Target, C-type lectin domain family 17, member A-like, from Cypriniformes (possibly a single domain): MDGWRCYQSTLYYISSEEKNWSESKQDCSKRGANLTIINSNEEQDFFKTHDNVWIGLNNMEGTWKWVDGSPLTLSFWASGEPDGAKECVVTSEWKTLPCSSTFKWTCERKPSIEIKNL

Starting nanobody: EVQLVESGGGLVQPGGSLRLSCAASGFPVSELVFAWFRQAPGKEREFVAESDRDMIIFYGASVVGRFTMSRDDSKNTVYLQMNSLRAEDTAVYYCAALDKEDEGDPKNYWGQGTLVTVSS

Predicted starting complex, target first:
């Protein structure tokens, strides 16, 4: 049973198994979550030690989009990336890979009850 | 109005077990989202576990495999079974809830906390 780490009021799960991108997205949905969307330097730094982990970014429809439909605005591409022939993205520094490849993945969700003033 | 009262905290040796209870009043536990949080001295409040709107249970990475969240509708009570306790588990444990049907900006309800001390 894998656990969730809380960072800046978001829960993150990193799998111990490997799946292709679509299967990874489906697994996150079954857990009530999404493949992780990285939208800040702090969030990217959280994943610095996790190489080859699927995140929720792809170019399957001709433009870079996150799984929630939002466009790519802040990016963390490794040197020489993106490779336009490959459509799915892994951490740590972002690299494009074929979506059919199998890797660990990361899901995110917010807790239903957030830490607020007590 | 929802009121939550935690109990079951205490002093326990490393490797021991405790079961925390969160007795709810004013609303059926079947209609609530529940969570446990904890706060160790000098630290920020940490997520422990949640039973969400779809009854899916999430555990924090520091407790997964050792803690189990459950509930008893007949007693209107939620439990946190804590096994294989470690010194790092020492904290005040808080039960929290919200109404499953309360959308937008839901009102969160919090208990007053129960102290768990893990020490030899």

The site combines the target's N-terminal segment, around W4 and L11, with its C-terminal stretch from R109 to L118. Initially, binder E50 and D52 form salt bridges with target R109, and binder F58 lies against target W4 and R109. Binder V33, A35, F37, A96, L98 and W110 surround target I113.

All structures are computed, and every statement about binding rests on a prediction of the interface rather than a measurement. Residues are numbered sequentially along each chain, without an antibody numbering scheme. Substitutions always refer to the binder, and the parent sequence is the best design so far.

## Candidate 1

With F58W in CDR2 and L98F in CDR3, the modelled interface deteriorates. W58 adds a hydrogen bond to the target's R31 backbone, and F98 reaches target S112. However, binder D52 loses its salt bridge, and E50 loses contact with target P111 and the I113 backbone. The larger rings may disturb this polar network.

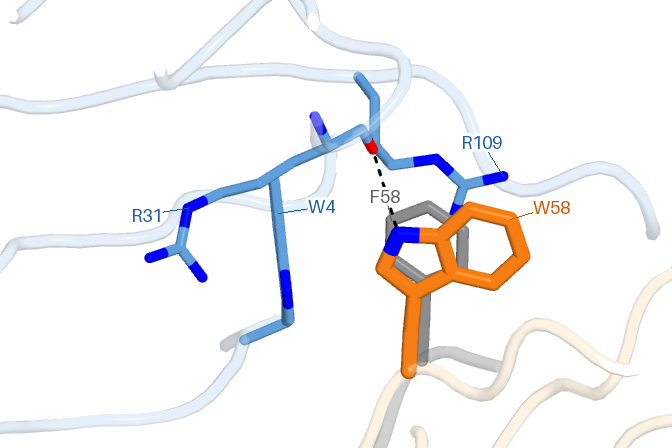
F58W beside target W4, R31 and R109, with the old side chain gray, the new one orange and target residues blue. Dashes in these pictures mark polar contacts in a single prediction; only those that persist from model to model count as bonds in the text.

## Candidate 2

R53K in CDR2 and N108D in CDR3 leave the ranking essentially unchanged. K53 gives up a marginal contact with target S112, while D108 forms a salt bridge with target K116. Such a peripheral charge pair may contribute little because water competes for it.

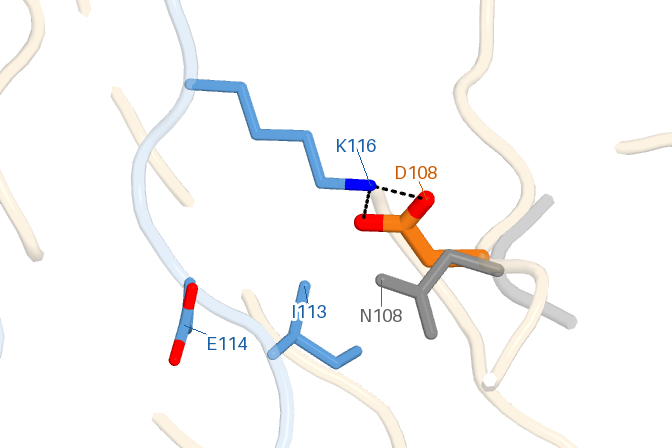
N108D with target I113, E114 and K116.

## Candidate 3

The combination of F58A and N108T ranks lower. The pose shifts, and A58 touches target W4 and L11 but no longer R109. Despite new contacts elsewhere, binder E50 loses its hydrogen bond to target S112, and A61 its backbone bond to target W4. Alanine may be too small to hold the original arrangement.

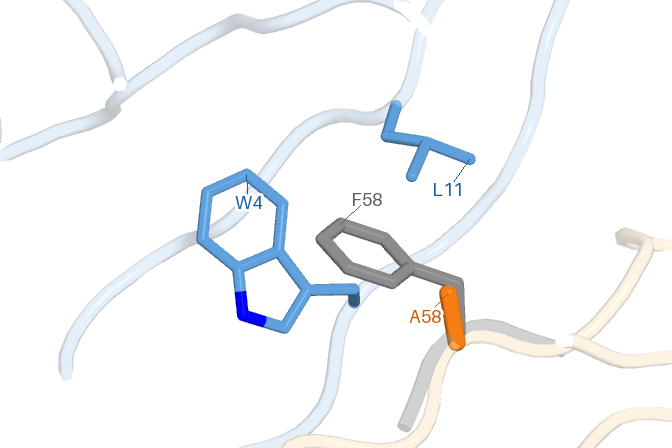
F58A with target W4 and L11, the old binder laid onto the new pose.

## Candidate 4

I56W and F58Y, both in CDR2, rank below the parent sequence. Previously without a stable contact, position 56 now meets target K30 and R31. Y58 adds hydrogen bonds to target R109 and the R31 backbone. These gains do not explain the decline.

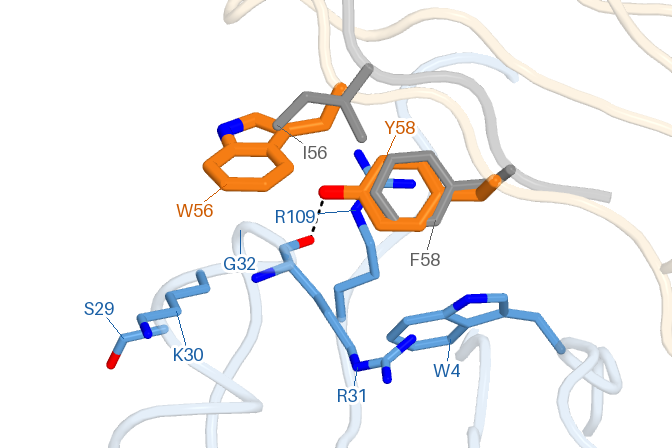
I56W and F58Y with target W4, K30, R31 and R109.

## Candidate 5

V33N in CDR1 with Y59I in CDR2 ranks far lower, and no reliable pose emerges. Asparagine puts a polar group where valine met hydrophobic target I113, a plausible cost. Y59 bonded to target W4 through its backbone, so the effect of replacing its side chain is unclear.

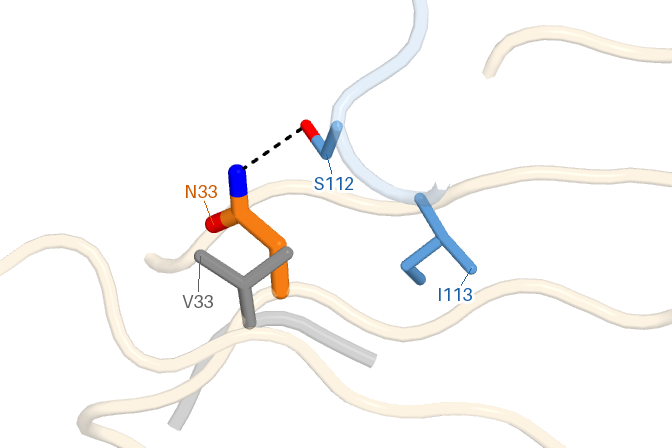
V33N with target S112 and I113.

## Candidate 6

After E50Y and F58I, both in CDR2, the modelled interface deteriorates sharply and the pose is uncertain. Tyrosine cannot reproduce the E50 salt bridge with target R109 and may crowd target S112. The separate effect of I58 is unresolved.

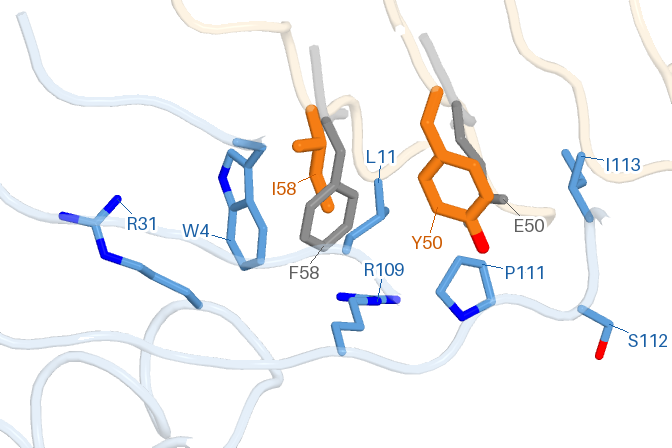
E50Y and F58I with target W4, R109, S112 and nearby residues.

## Candidate 7

Y59E paired with A96G in CDR3 falls far below the parent sequence, without a dependable pose. Glycine removes the methyl group that met target I113, while glutamate replaces an aromatic ring with a charge. Either could be responsible.

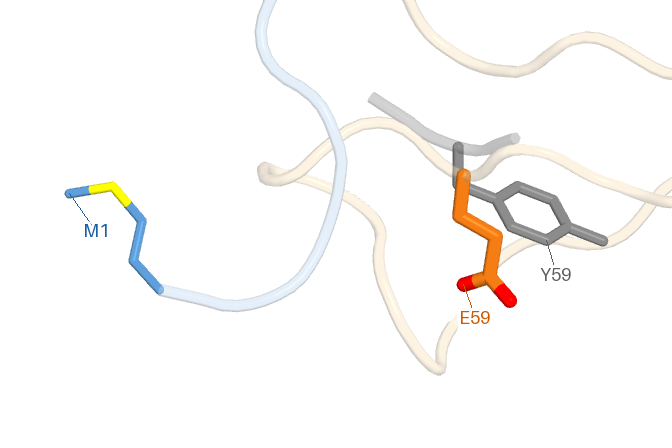
Y59E with target M1.

## Candidate 8

L32Y in CDR1 with F58A ranks much lower, and the binder cannot be placed reliably. Alanine removes the ring that covered target W4 and R109. Binder L32 had no persistent target contact, so any cost of tyrosine there may be indirect.

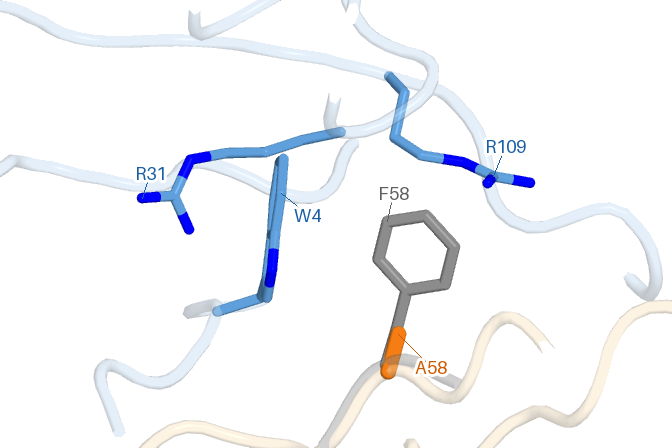
F58A, laid onto the earlier pose, with target W4, R31 and R109.

## Candidate 9

A steep drop in rank follows F34K in CDR1 and E50R, leaving the pose unresolved. Arginine reverses the charge facing target R109, probably turning attraction into repulsion. F34 only grazed target I113, but lysine there could disturb the nanobody's own core.

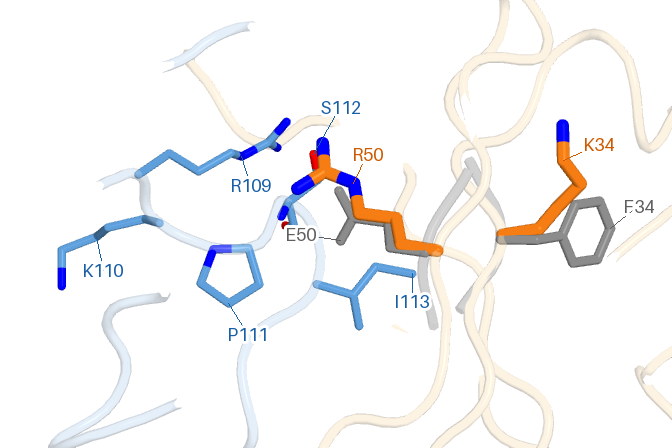
E50R and F34K, laid onto the earlier pose, with target R109 through I113.

## Candidate 10

V33I with F58G ranks lower and yields no trustworthy pose. Isoleucine adds bulk where valine met target I113, and glycine removes the side chain lying against target W4 and R109. Lost packing and a more flexible CDR2 are plausible causes.

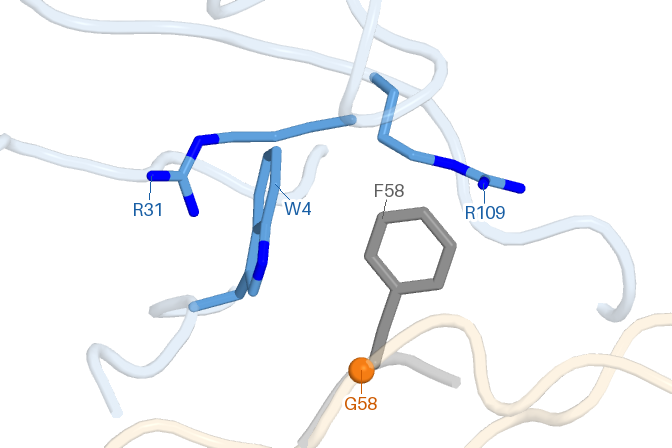
F58G, laid onto the earlier pose, with target W4, R31 and R109.

## Candidate 11

With F58R and L98G, the modelled interface improves. R58 keeps contact with target W4 and R109 and hydrogen-bonds to the R31 backbone, despite the like charge of R109 nearby. G98 largely withdraws from target I113, which binder N108 now meets. Binder V33 moves from target I113 to S112, and E50 loses packing against target P111 and S112.

The smaller residue at 98 may let the target's tail settle differently, although neither substitution is isolated. Both enter the parent sequence.

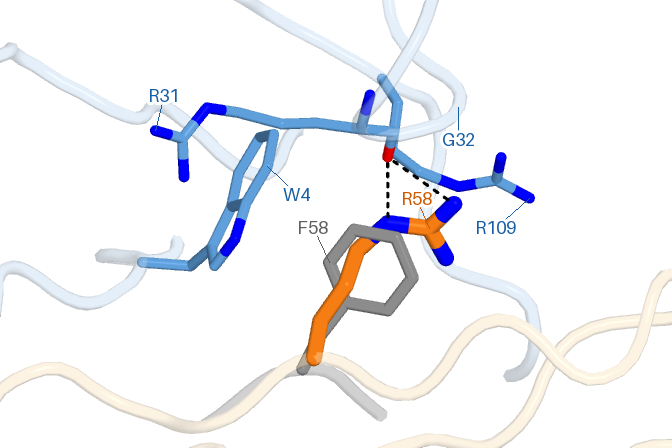
F58R with target W4, R31, G32 and R109.

## Candidate 12

V33F and the CDR3 substitution A97V lower the rank. F33 contacts target S112 as valine did, and position 97 remains marginal to target I113. The extra bulk gains no new partner, but the contacts do not account for the loss.

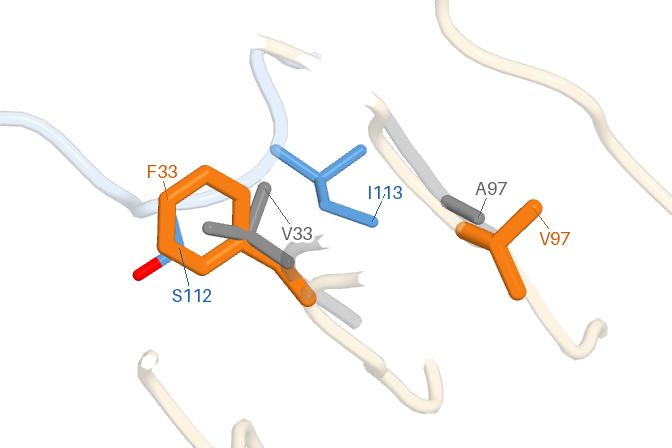
V33F and A97V with target S112 and I113.

## Candidate 13

The modelled interface deteriorates greatly with Y59E and G98I. E59 retains the backbone bond to target W4, and I98 restores packing against target I113. Yet binder A35 loses I113, E50 its hydrogen bond to target S112, and D52 its salt bridge. As in candidate 1, bulk at 98 may displace the target's tail, though E59 could also contribute.

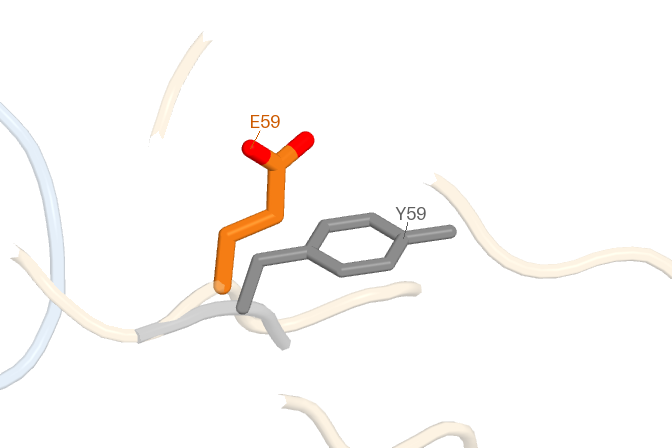
Y59E, with no target residue near enough to draw.

## Candidate 14

D52L with R58A, both in CDR2, ranks far lower. Leucine forfeits the salt bridge to target R109, and alanine keeps target W4 but loses R109 and the R31 backbone. Binder E50 gains contacts with target S112 and I113, apparently too little to compensate.

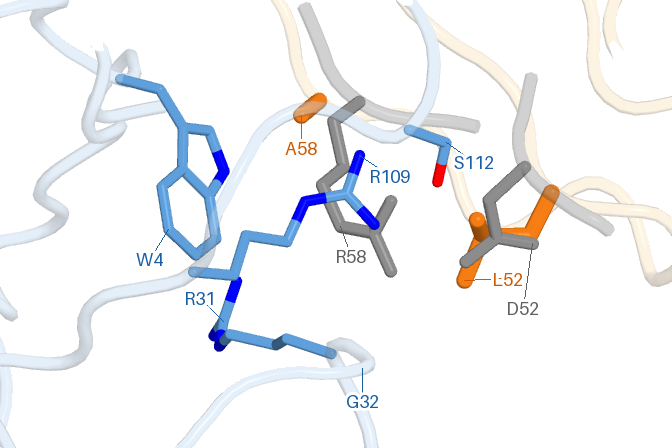
D52L and R58A with target W4, R31, R109 and S112.

## Candidate 15

S51T in CDR2 and R58G send the rank far down, with no credible pose. S51 only brushed target S112, whereas R58 engaged target W4, R31 and R109. Removing that long side chain is the likelier cause.

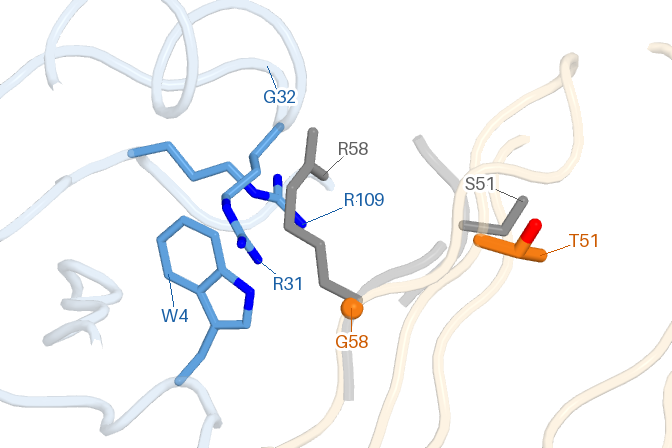
S51T and R58G with target W4, R31, G32 and R109.

## Candidate 16

D52Y with R58A ranks far below the parent sequence. Y52 rests against target R109 and hydrogen-bonds to the R31 backbone, while A58 retains only target W4. These new contacts apparently cannot replace the salt bridge and the long side chain together.

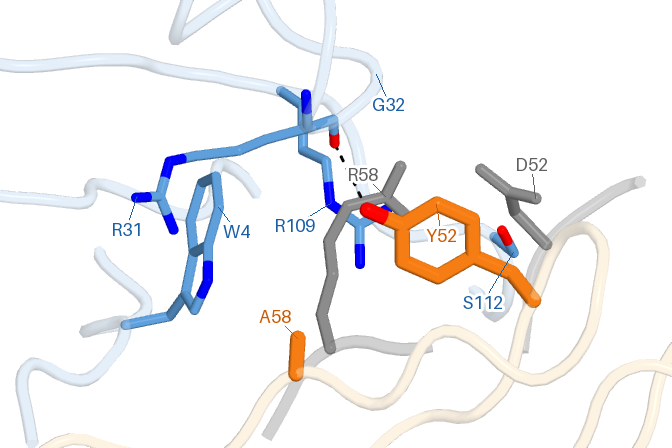
D52Y and R58A with target W4, R31, R109 and S112.

## Candidate 17

The rank holds roughly level with S51T and A97F, and the parent sequence stays. T51 gains a backbone hydrogen bond to target S112, binder E50 regains packing there, and F97 remains marginal to target I113. Tolerance of T51 here points to R58G as the main liability in candidate 15.

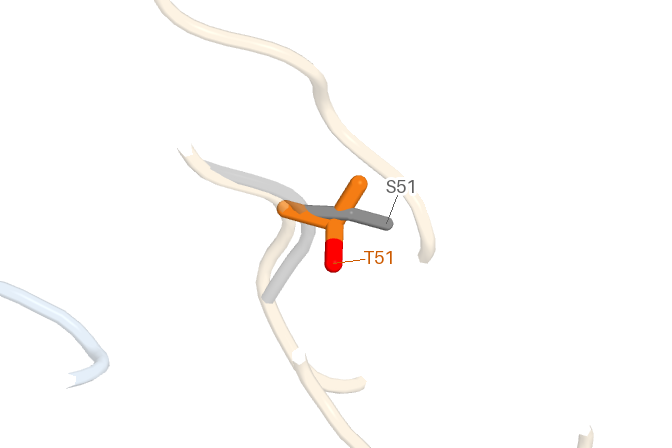
S51T, with no target residue in drawing range.

## Candidate 18

E50D with R58I ranks higher. The shorter D50 keeps the salt bridge to target R109 and the hydrogen bonds to S112, while adding S112 packing and a backbone bond to R109. I58 gives up the R31 hydrogen bond but removes the like charge and reaches target L11 alongside W4 and R109. Binder D52 and I56 also gain contacts with R109.

A closer fit around this arginine may explain the improvement, which belongs to the pair. The result also implicates Y50, rather than I58, in candidate 6, although the background differs. Both substitutions are carried forward.

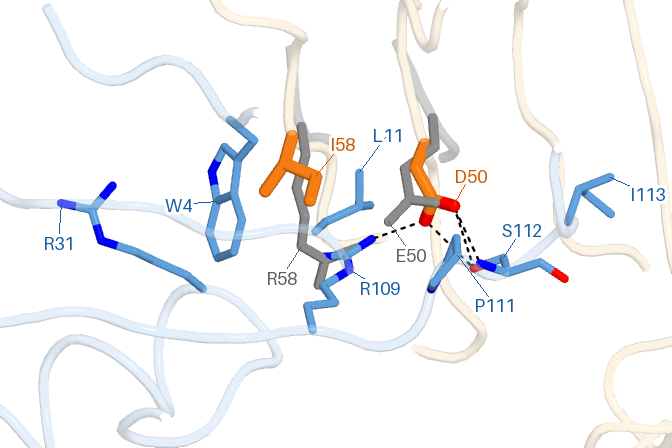
E50D and R58I with target W4, L11, R109 and S112.

## Candidate 19

Under Y59T and A97D, the modelled interface deteriorates severely and the pose becomes indeterminate. Y59 supplied a backbone bond to target W4, and A97 scarcely met target I113, so these contacts explain little. Aspartate may introduce an unfavorable charge at the base of CDR3.

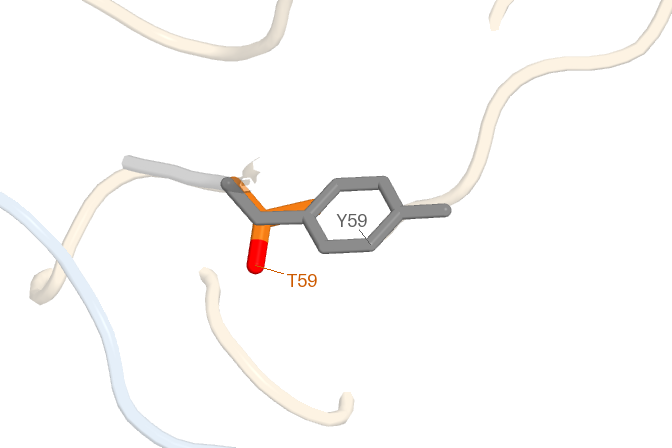
Y59T, with no target residue close enough to show.

## The resulting design

Candidate 18 is the best overall, carrying E50D, F58I and L98G relative to the start. It ranks far higher than the starting nanobody, and its interface is predicted with confidence.

Final sequence: EVQLVESGGGLVQPGGSLRLSCAASGFPVSELVFAWFRQAPGKEREFVADSDRDMIIIYGASVVGRFTMSRDDSKNTVYLQMNSLRAEDTAVYYCAAGDKEDEGDPKNYWGQGTLVTVSS

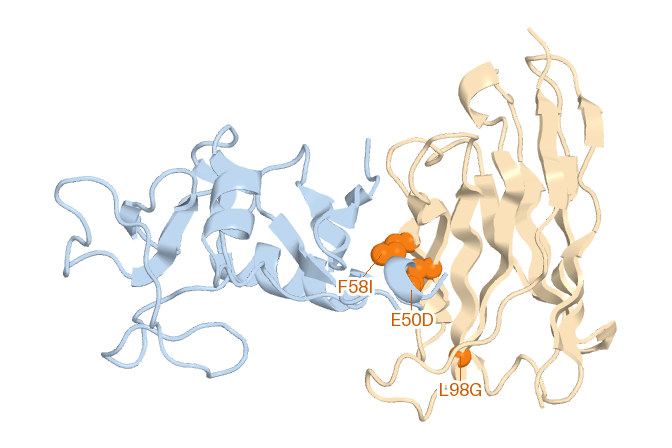
The final complex, with the target pale blue, the binder pale orange and side chains that differ from the start as orange spheres.

The predictions favor acidic side chains at binder positions 50 and 52, facing target R109, with D50 also hydrogen-bonding to target S112. Position 58 appears to need enough side chain to span target W4 and R109, and isoleucine also covers L11. Binder Y59 and A61 secure target W4 through backbone bonds.

Binder A35, F37, A96 and W110 provide a nonpolar surface for target I113, while R45 lies against target I115 and L118. The best-ranked designs keep valine at 33 and have glycine at 98.

The predictions argue against losing either acid, shrinking position 58 to alanine or glycine, or placing a bulky residue at 98. Replacing Y59 always accompanies a large decline, for reasons the contacts leave open. Because substitutions come in pairs, these preferences remain inferences, and added contacts alone do not assure stronger predicted binding.